Q: What chemical problem does this site pose?

A: The target, the activator of osmoprotectant transporter ProP from Betaproteobacteria, presents a mostly helical surface where arginines and lysines lie among nonpolar side chains. A binder has to cover the greasy parts while accommodating charges that prefer water. Every structure and every change in binding here is a prediction, not a measurement.

Q: The target sequence is: MLSMNTPAVATTPNPVQTARVLLKELQEKFAVFRDYQPLAIGIDKQLIALTPELNRKTLRIALGMHTNSLRYLKGMEKATHRFDLEGNSTDEVTEVHRTHATETLRERFKKNAEQRKAQRAAEAAQEAAEKAARQHAEKLNQLTAKFSRNRG

The starting minibinder, of 67 residues, is: DDDDITEDELDYFYALLFAFFEDGDDGRRELLAFLEQFSPSQLELFFELAYDFARRGPGWYQVFDDQ

Predicted starting complex, target first:
């Protein structure tokens, strides 16, 4: 399973992998990304102005990934101001935007928690069954070995 | 199979949704391929999240000075 996901074999990056590379570069270059600060409205235009060759679709995907991440949304719940690439306070975070972040997190947490409970119960049941099967097979193997040696 | 949907898987799912809405051809193929690995119960969760995302629209990320 681990070797099936070796990225070095895939030579054509998908749009999400390209966006992840871009996002890592942004986090390296700009503290507002690295620290997951609320981003200024229009920050995509600021980025394009600095680097006109940026692929606009890739940038929009990267910003979507960043702003929809759990860490960004958790910061947005308590946020009051947005910051540009230079760290200047530009816009206020509205109560609508803070409430949206809270509602999004609540829905994701509830749905994900329900799925995680079911998964953990299934994993525990599977592990118990596998452990019992291994112990049973081990006991049978020991008994089979005794019969072969003693009779044989 | 891994029935527990991780934070990384959720983040990747939303990245695929953004790619689909920005460029349907490139995003659609990767989104469908990603979803094939999940159980029916996990797919129900992803479909609910996709429906909510589509209904609320791109305003979720509120950083684009949109056209």
């Amino acid at each position: 399973m681990l070797s099936m996901n070796t990225p070095a074999v895939a030579t054509t990056p998908n749009p999400v992998q390209t966006a992840r590379v871009l996002l890592k570069e942004l986090q390296e270059k700009f503290a507002v990304f690295r620290d997951y600060q609320p981003l200024a409205i229009g920050i995509d235009k600021q980025l394009i102005a600095l680097t006109p060759e940026l692929n606009r679709k890739t940038l929009r995907i990267a910003l979507g990934m960043h702003t929809n991440s759990l860490r960004y949304l958790k910061g947005m719940e308590k946020a009051t101001h947005r910051f540009d690439l230079e760290g200047n306070s530009t816009d206020e975070v509205t109560e609508v935007h803070r409430t949206h972040a809270t509602e999004t997190l609540r829905e994701r947490f509830k749905k994900n928690a329900e799925q995680r409970k079911a998964q953990r119960a299934a994993e525990a049941a599977q592990e118990a069954a596998e452990k019992a099967a291994r112990q049973h097979a081990e006991k049978l193997n020991q008994l089979t070995a005794k019969f072969s040696r003693n009779r044989g | 199979d891994d029935d527990d949907i991780t934070e990384d898987e959720l983040d990747y799912f939303y990245a695929l949704l953004f790619a689909f809405f920005e460029d349907g051809d490139d995003g659609r193929r990767e989104l469908l391929a990603f979803l094939e690995q999940f159980s029916p119960s996990q797919l129900e969760l992803f479909f609910e999240l996709a429906y909510d995302f589509a209904r609320r629209g791109p305003g979720w990320y509120q950083v684009f000075d949109d056209q």

Each step alters the best binder so far, called the reference. What comes of Tyr12→Ile and Tyr14→Leu, in helix 1?

A: Predicted affinity is lower. In the reference, Tyr12 rests on target Val16, while Tyr14 lies against target Arg108 and hydrogen-bonds to it. Both rings and their hydroxyls are removed, but the variant has no reliable pose to show which loss matters.

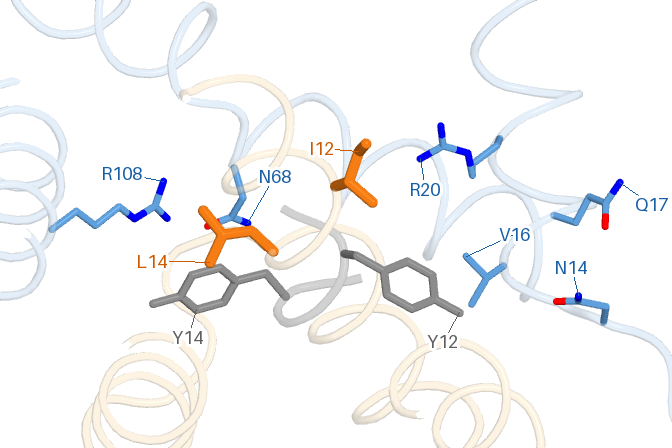
Tyr12→Ile and Tyr14→Leu near target Val16 and Arg108, with old side chains gray, new ones orange and target residues blue. Throughout, dashed lines are the polar contacts of just the one model drawn; only those that persist from model to model count as bonds in the text.

Q: What about Glu7→Ser, also in helix 1, with Tyr14→Leu?

A: Predicted binding is reduced, and the binder's placement is uncertain. Serine may be too short to reach target Leu70 as Glu7 does, and a leucine side chain cannot hydrogen-bond to target Arg108.

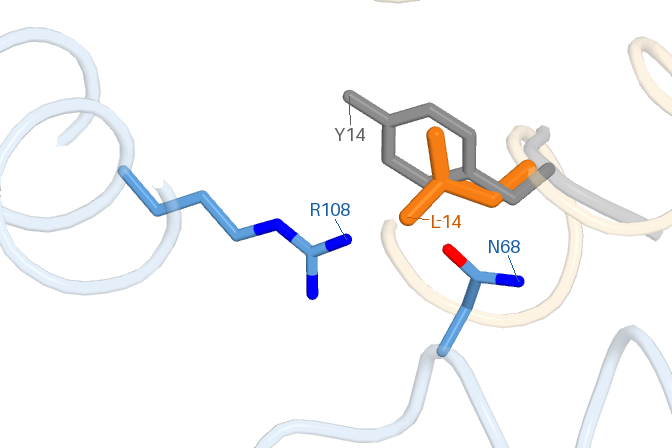
Tyr14→Leu beside target Asn68 and Arg108.

Q: And Asp11→Val with Glu22→Ile, along the same helix?

A: Predicted affinity decreases. Asp11 touches target Ser69, and Glu22 forms a salt bridge with target Arg60. Both acids become beta-branched nonpolar residues, and without a dependable pose neither replacement can be singled out.

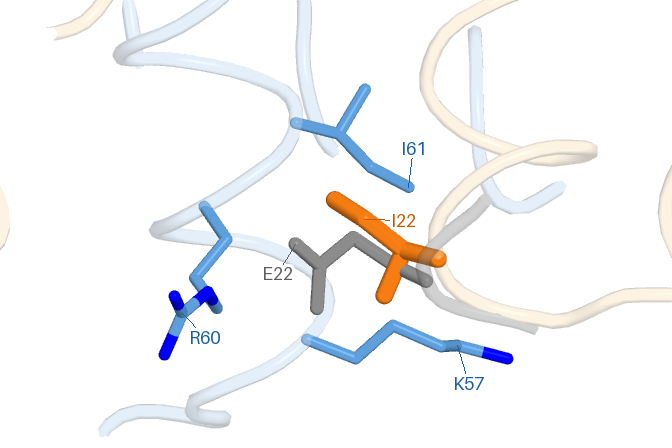
Glu22→Ile among target Lys57, Arg60 and Ile61.

Q: What do the loop replacements Asp1→Ser and Gln62→Gly do?

A: Predicted affinity increases, and this becomes the reference. Position 1 has no lasting target contact either way. Gln62's backbone hydrogen bond to target Arg82 gives way to a glancing touch, and Val63 leaves target Thr67. However, the binder's Gly59 backbone now bonds to that threonine, and its Trp60 settles against target Arg60 and Leu63. Glycine's flexibility may let the loop reseat, though its effect is not isolated.

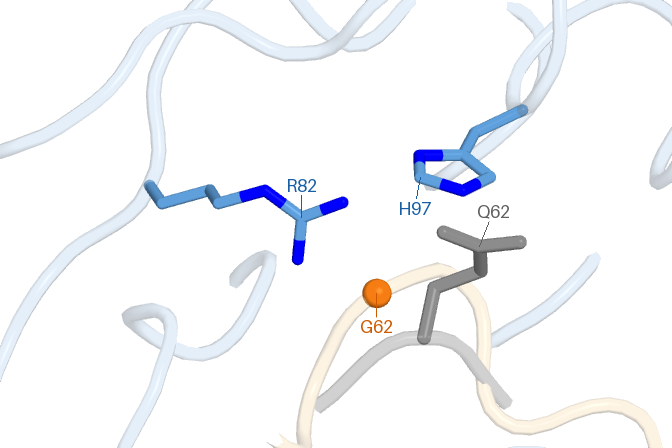
Gln62→Gly near target Arg82 and His97.

Q: How does Tyr14→Phe fare with Asp52→Thr, in helix 3?

A: Predicted binding is essentially unchanged, so the reference stays. Phe14 still leans on target Arg108 without the hydrogen bond, and either residue at 52 only grazes target Glu107. The hydroxyl seems dispensable here, although new contacts, including a salt bridge from Glu7 to target Lys74, may compensate.

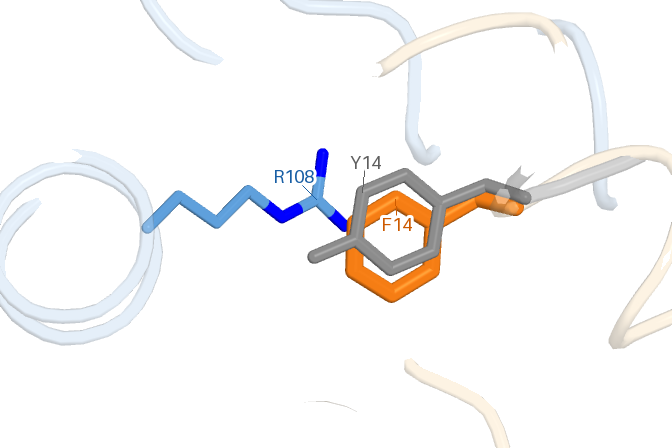
Tyr14→Phe beside target Arg108.

Q: What follows from Leu16→Arg in helix 1 and Leu49→Asp in helix 3?

A: Predicted affinity is far lower, with no trustworthy pose. Leu16 covers target Val16, and Leu49 lies along target Arg108 and Lys111. Those basic residues have long hydrocarbon stems, so an acid need not suit them better than leucine. Placing charges in nonpolar contacts is a plausible cause.

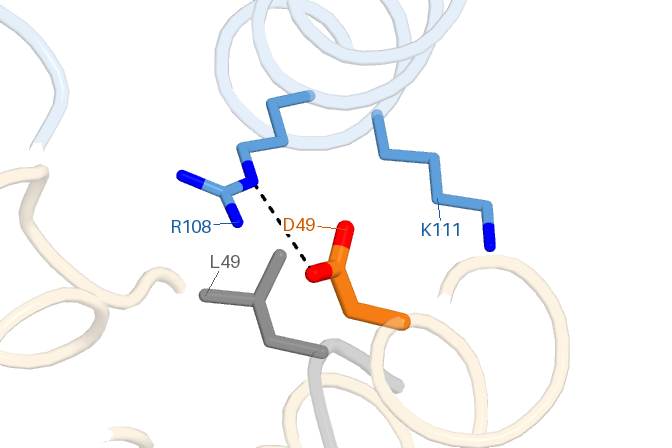
Leu49→Asp near target Arg108 and Lys111.

Q: And the neighboring pair Tyr14→Gln and Ala15→Val?

A: Predicted binding is reduced. Val15 keeps alanine's contact with target Met65, but Gln14 only brushes target Asn68 and Arg108. Salt bridges also shift: Asp11 gains one to target Arg108, and Asp52 replaces Glu48 at target Lys111. Thinner packing at position 14 may contribute.

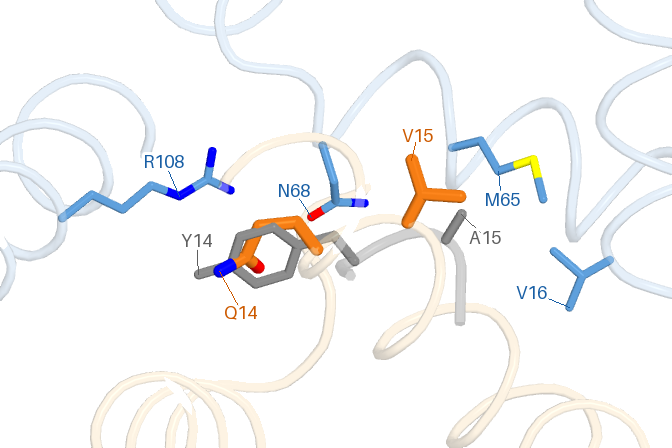
Tyr14→Gln and Ala15→Val with target Val16, Met65, Asn68 and Arg108.

Q: What happens with Asp11→Ala and, in helix 3, Leu45→Thr?

A: Predicted affinity decreases, and the pose is unresolved. In the reference, Asp11 hydrogen-bonds to the backbone of target Leu70, while Leu45 spans target Lys111, Asn112 and Gln115. Alanine's side chain cannot make that bond, and threonine offers less nonpolar surface; either could matter.

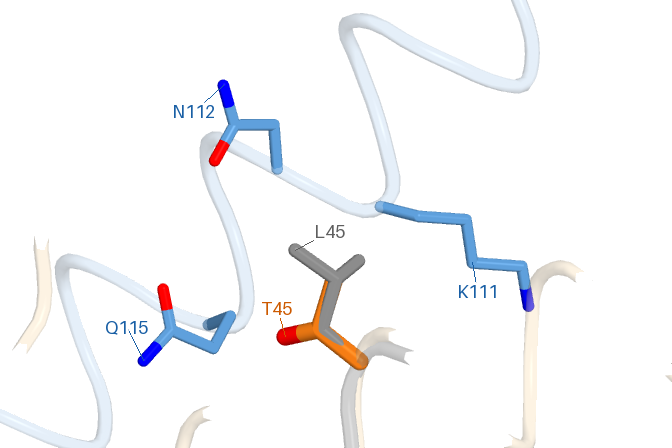
Leu45→Thr, laid onto the earlier design's pose, near target Lys111, Asn112 and Gln115.

Q: What about Phe18→Tyr and Ala19→Asn, in helix 1?

A: Predicted affinity is lower. Phe18 lies over target Gly64 and Asn68, and Ala19 meets target Ile61. A larger, polar asparagine may fit poorly against that isoleucine, but no reliable pose confirms this.

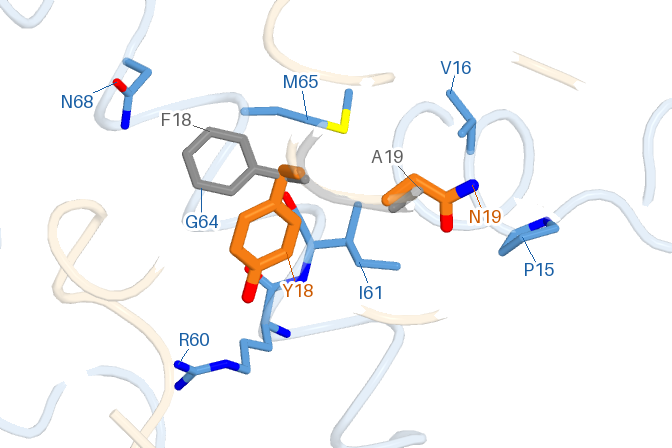
Phe18→Tyr and Ala19→Asn, laid onto the earlier design's pose, near target Ile61, Gly64 and Asn68.

Q: And Phe18→Tyr with Tyr14→Arg?

A: Predicted binding is improved, and both are carried forward. Tyr18 keeps the ring's contacts and adds target Ile61. Arg14 lies against target Arg108 without the former hydrogen bond; their like charges are close, but arginines can stack. Elsewhere, Ile5's backbone bonds to target Gln115 and Tyr12 to target Asn14, while Asp4 loses its salt bridge to target Arg116. Neither replacement earns sole credit, though the result casts suspicion on Asn19 in the preceding step.

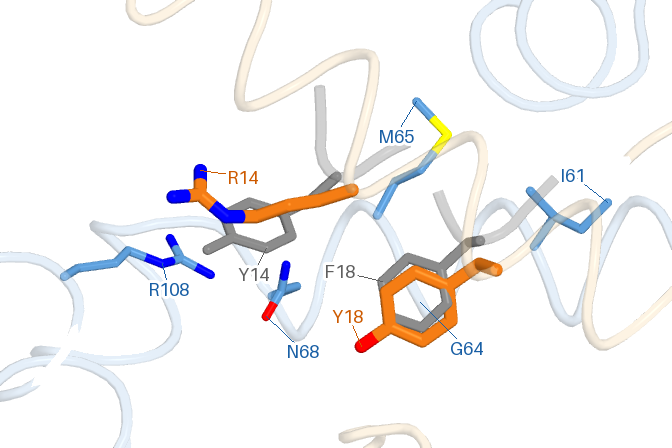
Phe18→Tyr and Tyr14→Arg with target Ile61, Gly64, Asn68 and Arg108.

Q: What is the effect of Glu7→His with Asp26→Trp, in helix 2?

A: Predicted affinity decreases sharply. Glu7 hydrogen-bonds to target Asn112 in the reference, whereas His7 finds no stable partner. Trp26 simply touches target Pro15, as aspartate does. Asp4 and Ile5 also lose their contacts with target Gln119 and Gln115, suggesting that the binder's amino-terminal stretch loosens.

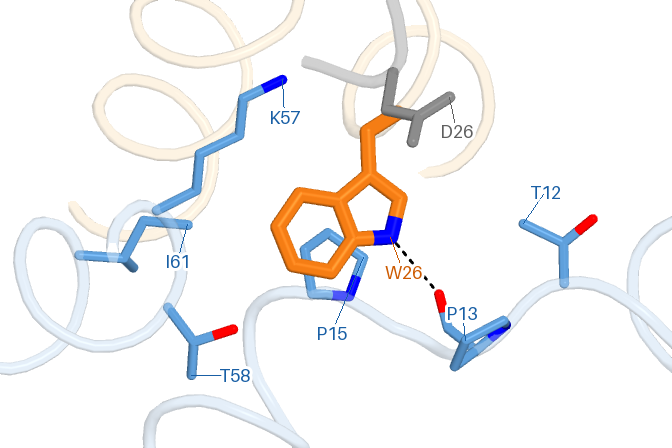
Asp26→Trp near target Pro15, Lys57 and Ile61.

Q: How about Ile5→Phe, in the opening loop, with Arg14→Glu?

A: Predicted binding is greatly reduced, and the binder cannot be placed with confidence. Glutamate might be expected to attract target Arg108, so that charge pairing does not explain the result. Losing arginine's long packing surface, or disturbing Ile5's backbone bond to target Gln115, might.

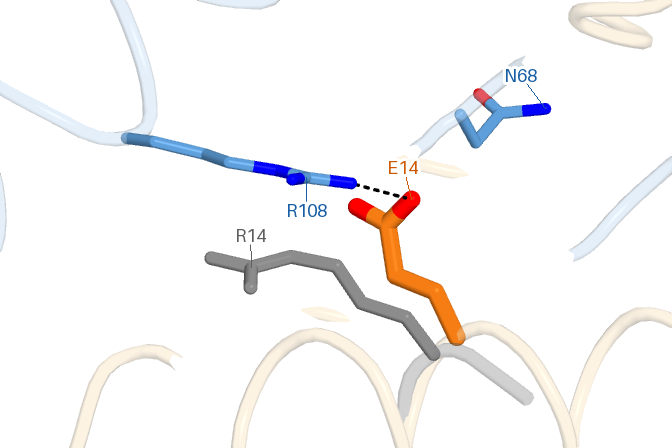
Arg14→Glu beside target Asn68 and Arg108.

Q: And Glu30→Thr in helix 2, with Tyr61→Ser in the carboxy-terminal loop?

A: Predicted affinity is much lower, with no settled pose. Glu30 rests on target Asn14 and Pro15. Tyr61 nestles among target Thr67, Leu73, His100 and Ala101, hydrogen-bonding to target Thr104 and, through its backbone, target Arg82. Serine cannot fill that space, a likely cost, although Thr30 may share the blame.

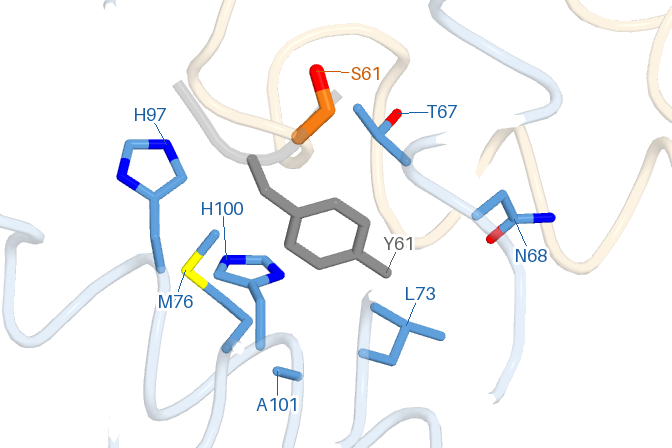
Tyr61→Ser among target Thr67, Leu73, His100 and Ala101.

Q: What do Glu7→Tyr and Glu30→Gln give?

A: A large decrease in predicted affinity. Tyr7 loses the hydrogen bond to target Asn112, Gln30 keeps target Pro15 but not Asn14, and Asp26 slips off that proline. Removing two negative charges may also weaken attraction to this basic surface.

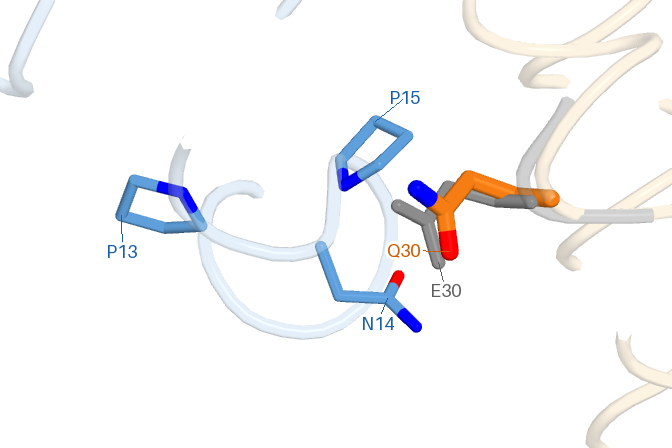
Glu30→Gln near target Pro13, Asn14 and Pro15.

Q: What about Tyr18→Leu and Ala19→Tyr?

A: Predicted binding is strongly reduced, leaving the pose uncertain. Tyr18 covers target Ile61, Gly64 and Asn68, while Ala19 sits against target Pro15. Leucine may match the flat surface over glycine less well than a ring, and tyrosine may overcrowd alanine's place.

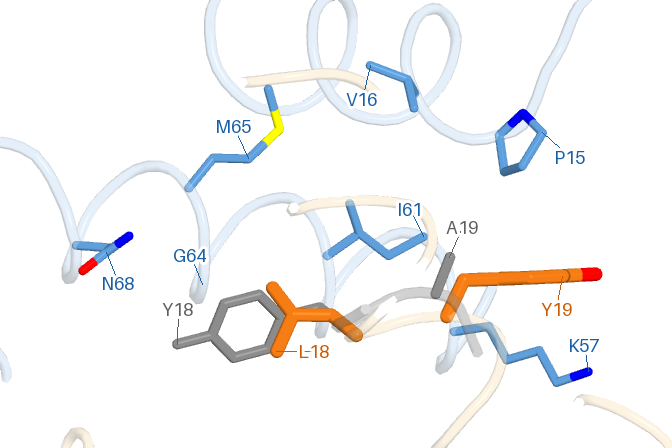
Tyr18→Leu and Ala19→Tyr with target Pro15, Ile61, Gly64 and Asn68.

Q: And Leu16→Ile with Leu45→Tyr?

A: Predicted affinity is far lower. Ile16 still meets target Val16. Where Leu45 now only skims target Lys111 and Gln115, Tyr45 presses on both and hydrogen-bonds to target Asn112, so local contacts do not explain the loss. The bigger ring may displace the binder's Asp4 and Ile5, which lose target Gln119 and Gln115.

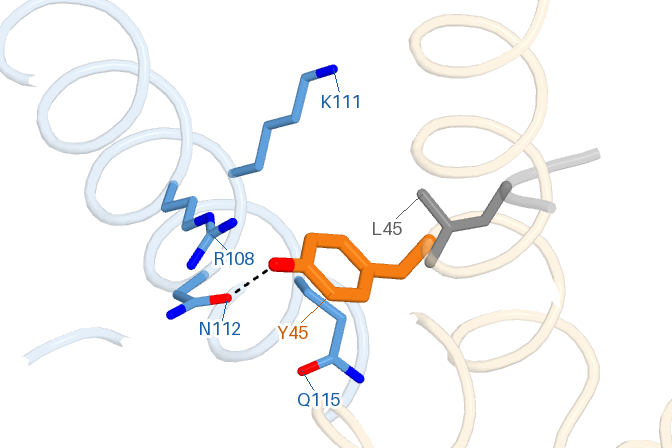
Leu45→Tyr near target Lys111, Asn112 and Gln115.

Q: What comes of Asp3→Asn, in the opening loop, with Glu22→Val?

A: Predicted affinity is higher, making this the reference. Position 3 has no persistent contact before or after. Val22 gives up the salt bridge to target Arg60 but stays against target Arg60 and Ile61 and adds Lys57. Nearby, Ala19 gains target Ile61, and Asp23 forms a salt bridge with target Lys57. A compact side chain may seat the helix better, but valine is not tested alone, and the similar isoleucine lowers predicted affinity when paired with Asp11→Val in the starting design.

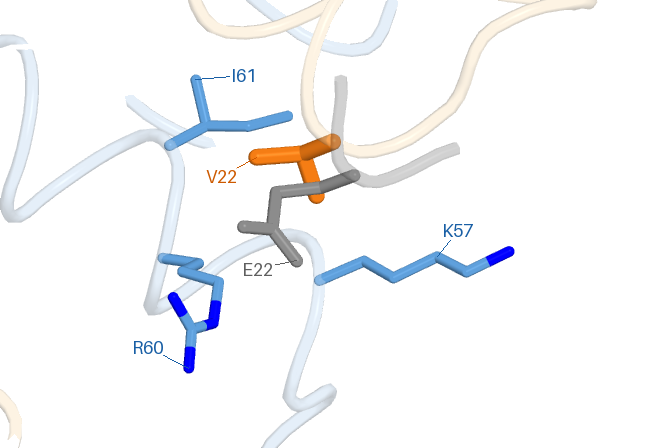
Glu22→Val among target Lys57, Arg60 and Ile61.

Q: How do Glu7→Asp and Glu30→Ser fare?

A: Predicted affinity decreases steeply, and no dependable pose emerges. Glu7 only grazes target Asn112 in this reference, while Glu30 lies on target Asn14 and Pro15. Both side chains get shorter, so lost reach, or lost charge at 30, could be responsible.

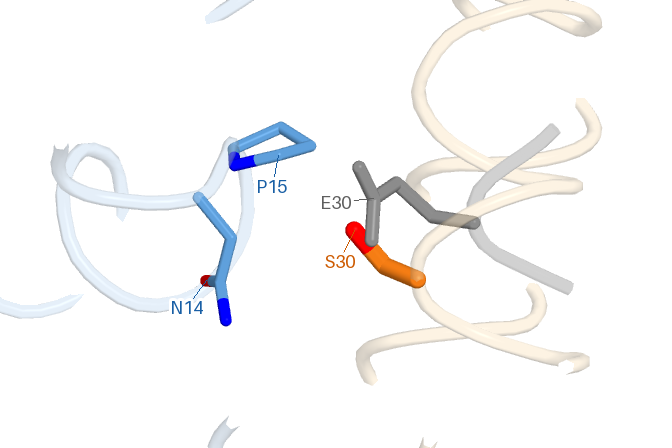
Glu30→Ser beside target Asn14 and Pro15.

Q: And Arg14→Phe with Gly27→Ser, in helix 2?

A: Predicted binding is reduced. Phe14 still contacts target Arg108, and Ser27, like glycine, hardly reaches target Pro15. The differences lie elsewhere: Glu7 gains target Leu70 and Lys74, but Tyr12 and Ala15 leave target Val16, and Ile5 loses its bond to target Gln115. Helix 1 may be shifting to a less favorable position.

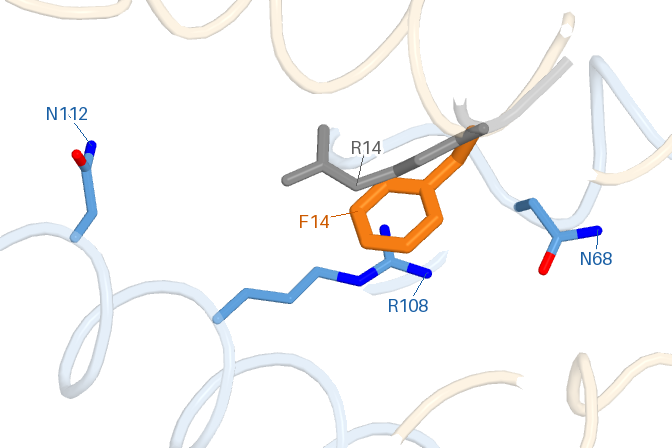
Arg14→Phe near target Asn68, Arg108 and Asn112.

Q: Which design is best overall?

A: The one carrying Asp1→Ser, Asp3→Asn, Tyr14→Arg, Phe18→Tyr, Glu22→Val and Gln62→Gly. Its predicted affinity is far higher than the starting design's, and its interface is modelled with confidence.

Its sequence is: SDNDITEDELDYFRALLYAFFVDGDDGRRELLAFLEQFSPSQLELFFELAYDFARRGPGWYGVFDDQ

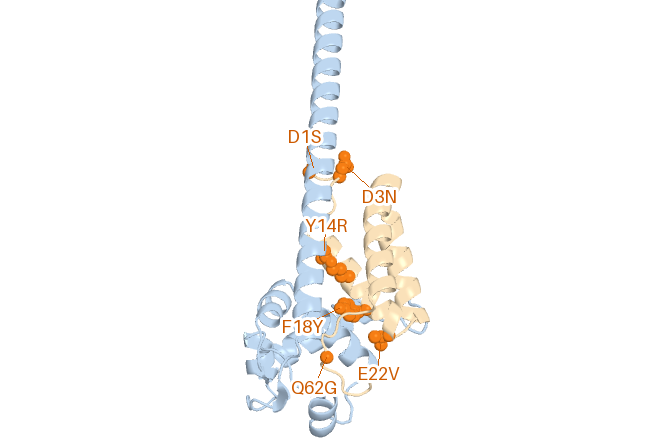
The whole final complex, with the target pale blue, the binder pale orange and side chains that differ from the start as orange spheres.

Q: What does this target want from a binder?

A: Replacements come in pairs, so preferences at single positions are inferences. Along helix 1, the predictions favor close packing: Tyr12 and Leu16 on target Val16, small alanines at 15 and 19, an aromatic ring at 18 over target Gly64, and compact Val22 beside target Ile61. Position 14 seems to need a long or flat side chain against target Arg108, with arginine in the best design.

In the carboxy-terminal loop, they favor Tyr61 in its pocket and flexible Gly62, with Trp60, Val63 and Phe64 adding nonpolar contact. They also favor keeping leucines at 45 and 49, glutamates at 7 and 30, and Ile5's backbone bond to target Gln115. The binder's Asp23, Glu48, Asp65 and Asp66 pair with target Lys57, Lys111, Lys45 and Arg60, respectively, though no step replaces them.

The predictions disfavor variants with charges at 16 and 49, larger residues at 19, leucine, glutamine or glutamate at 14, or no ring at 18 or 61. On this basic surface, they favor packing along the target's arginines and lysines as well as pairing with their charges.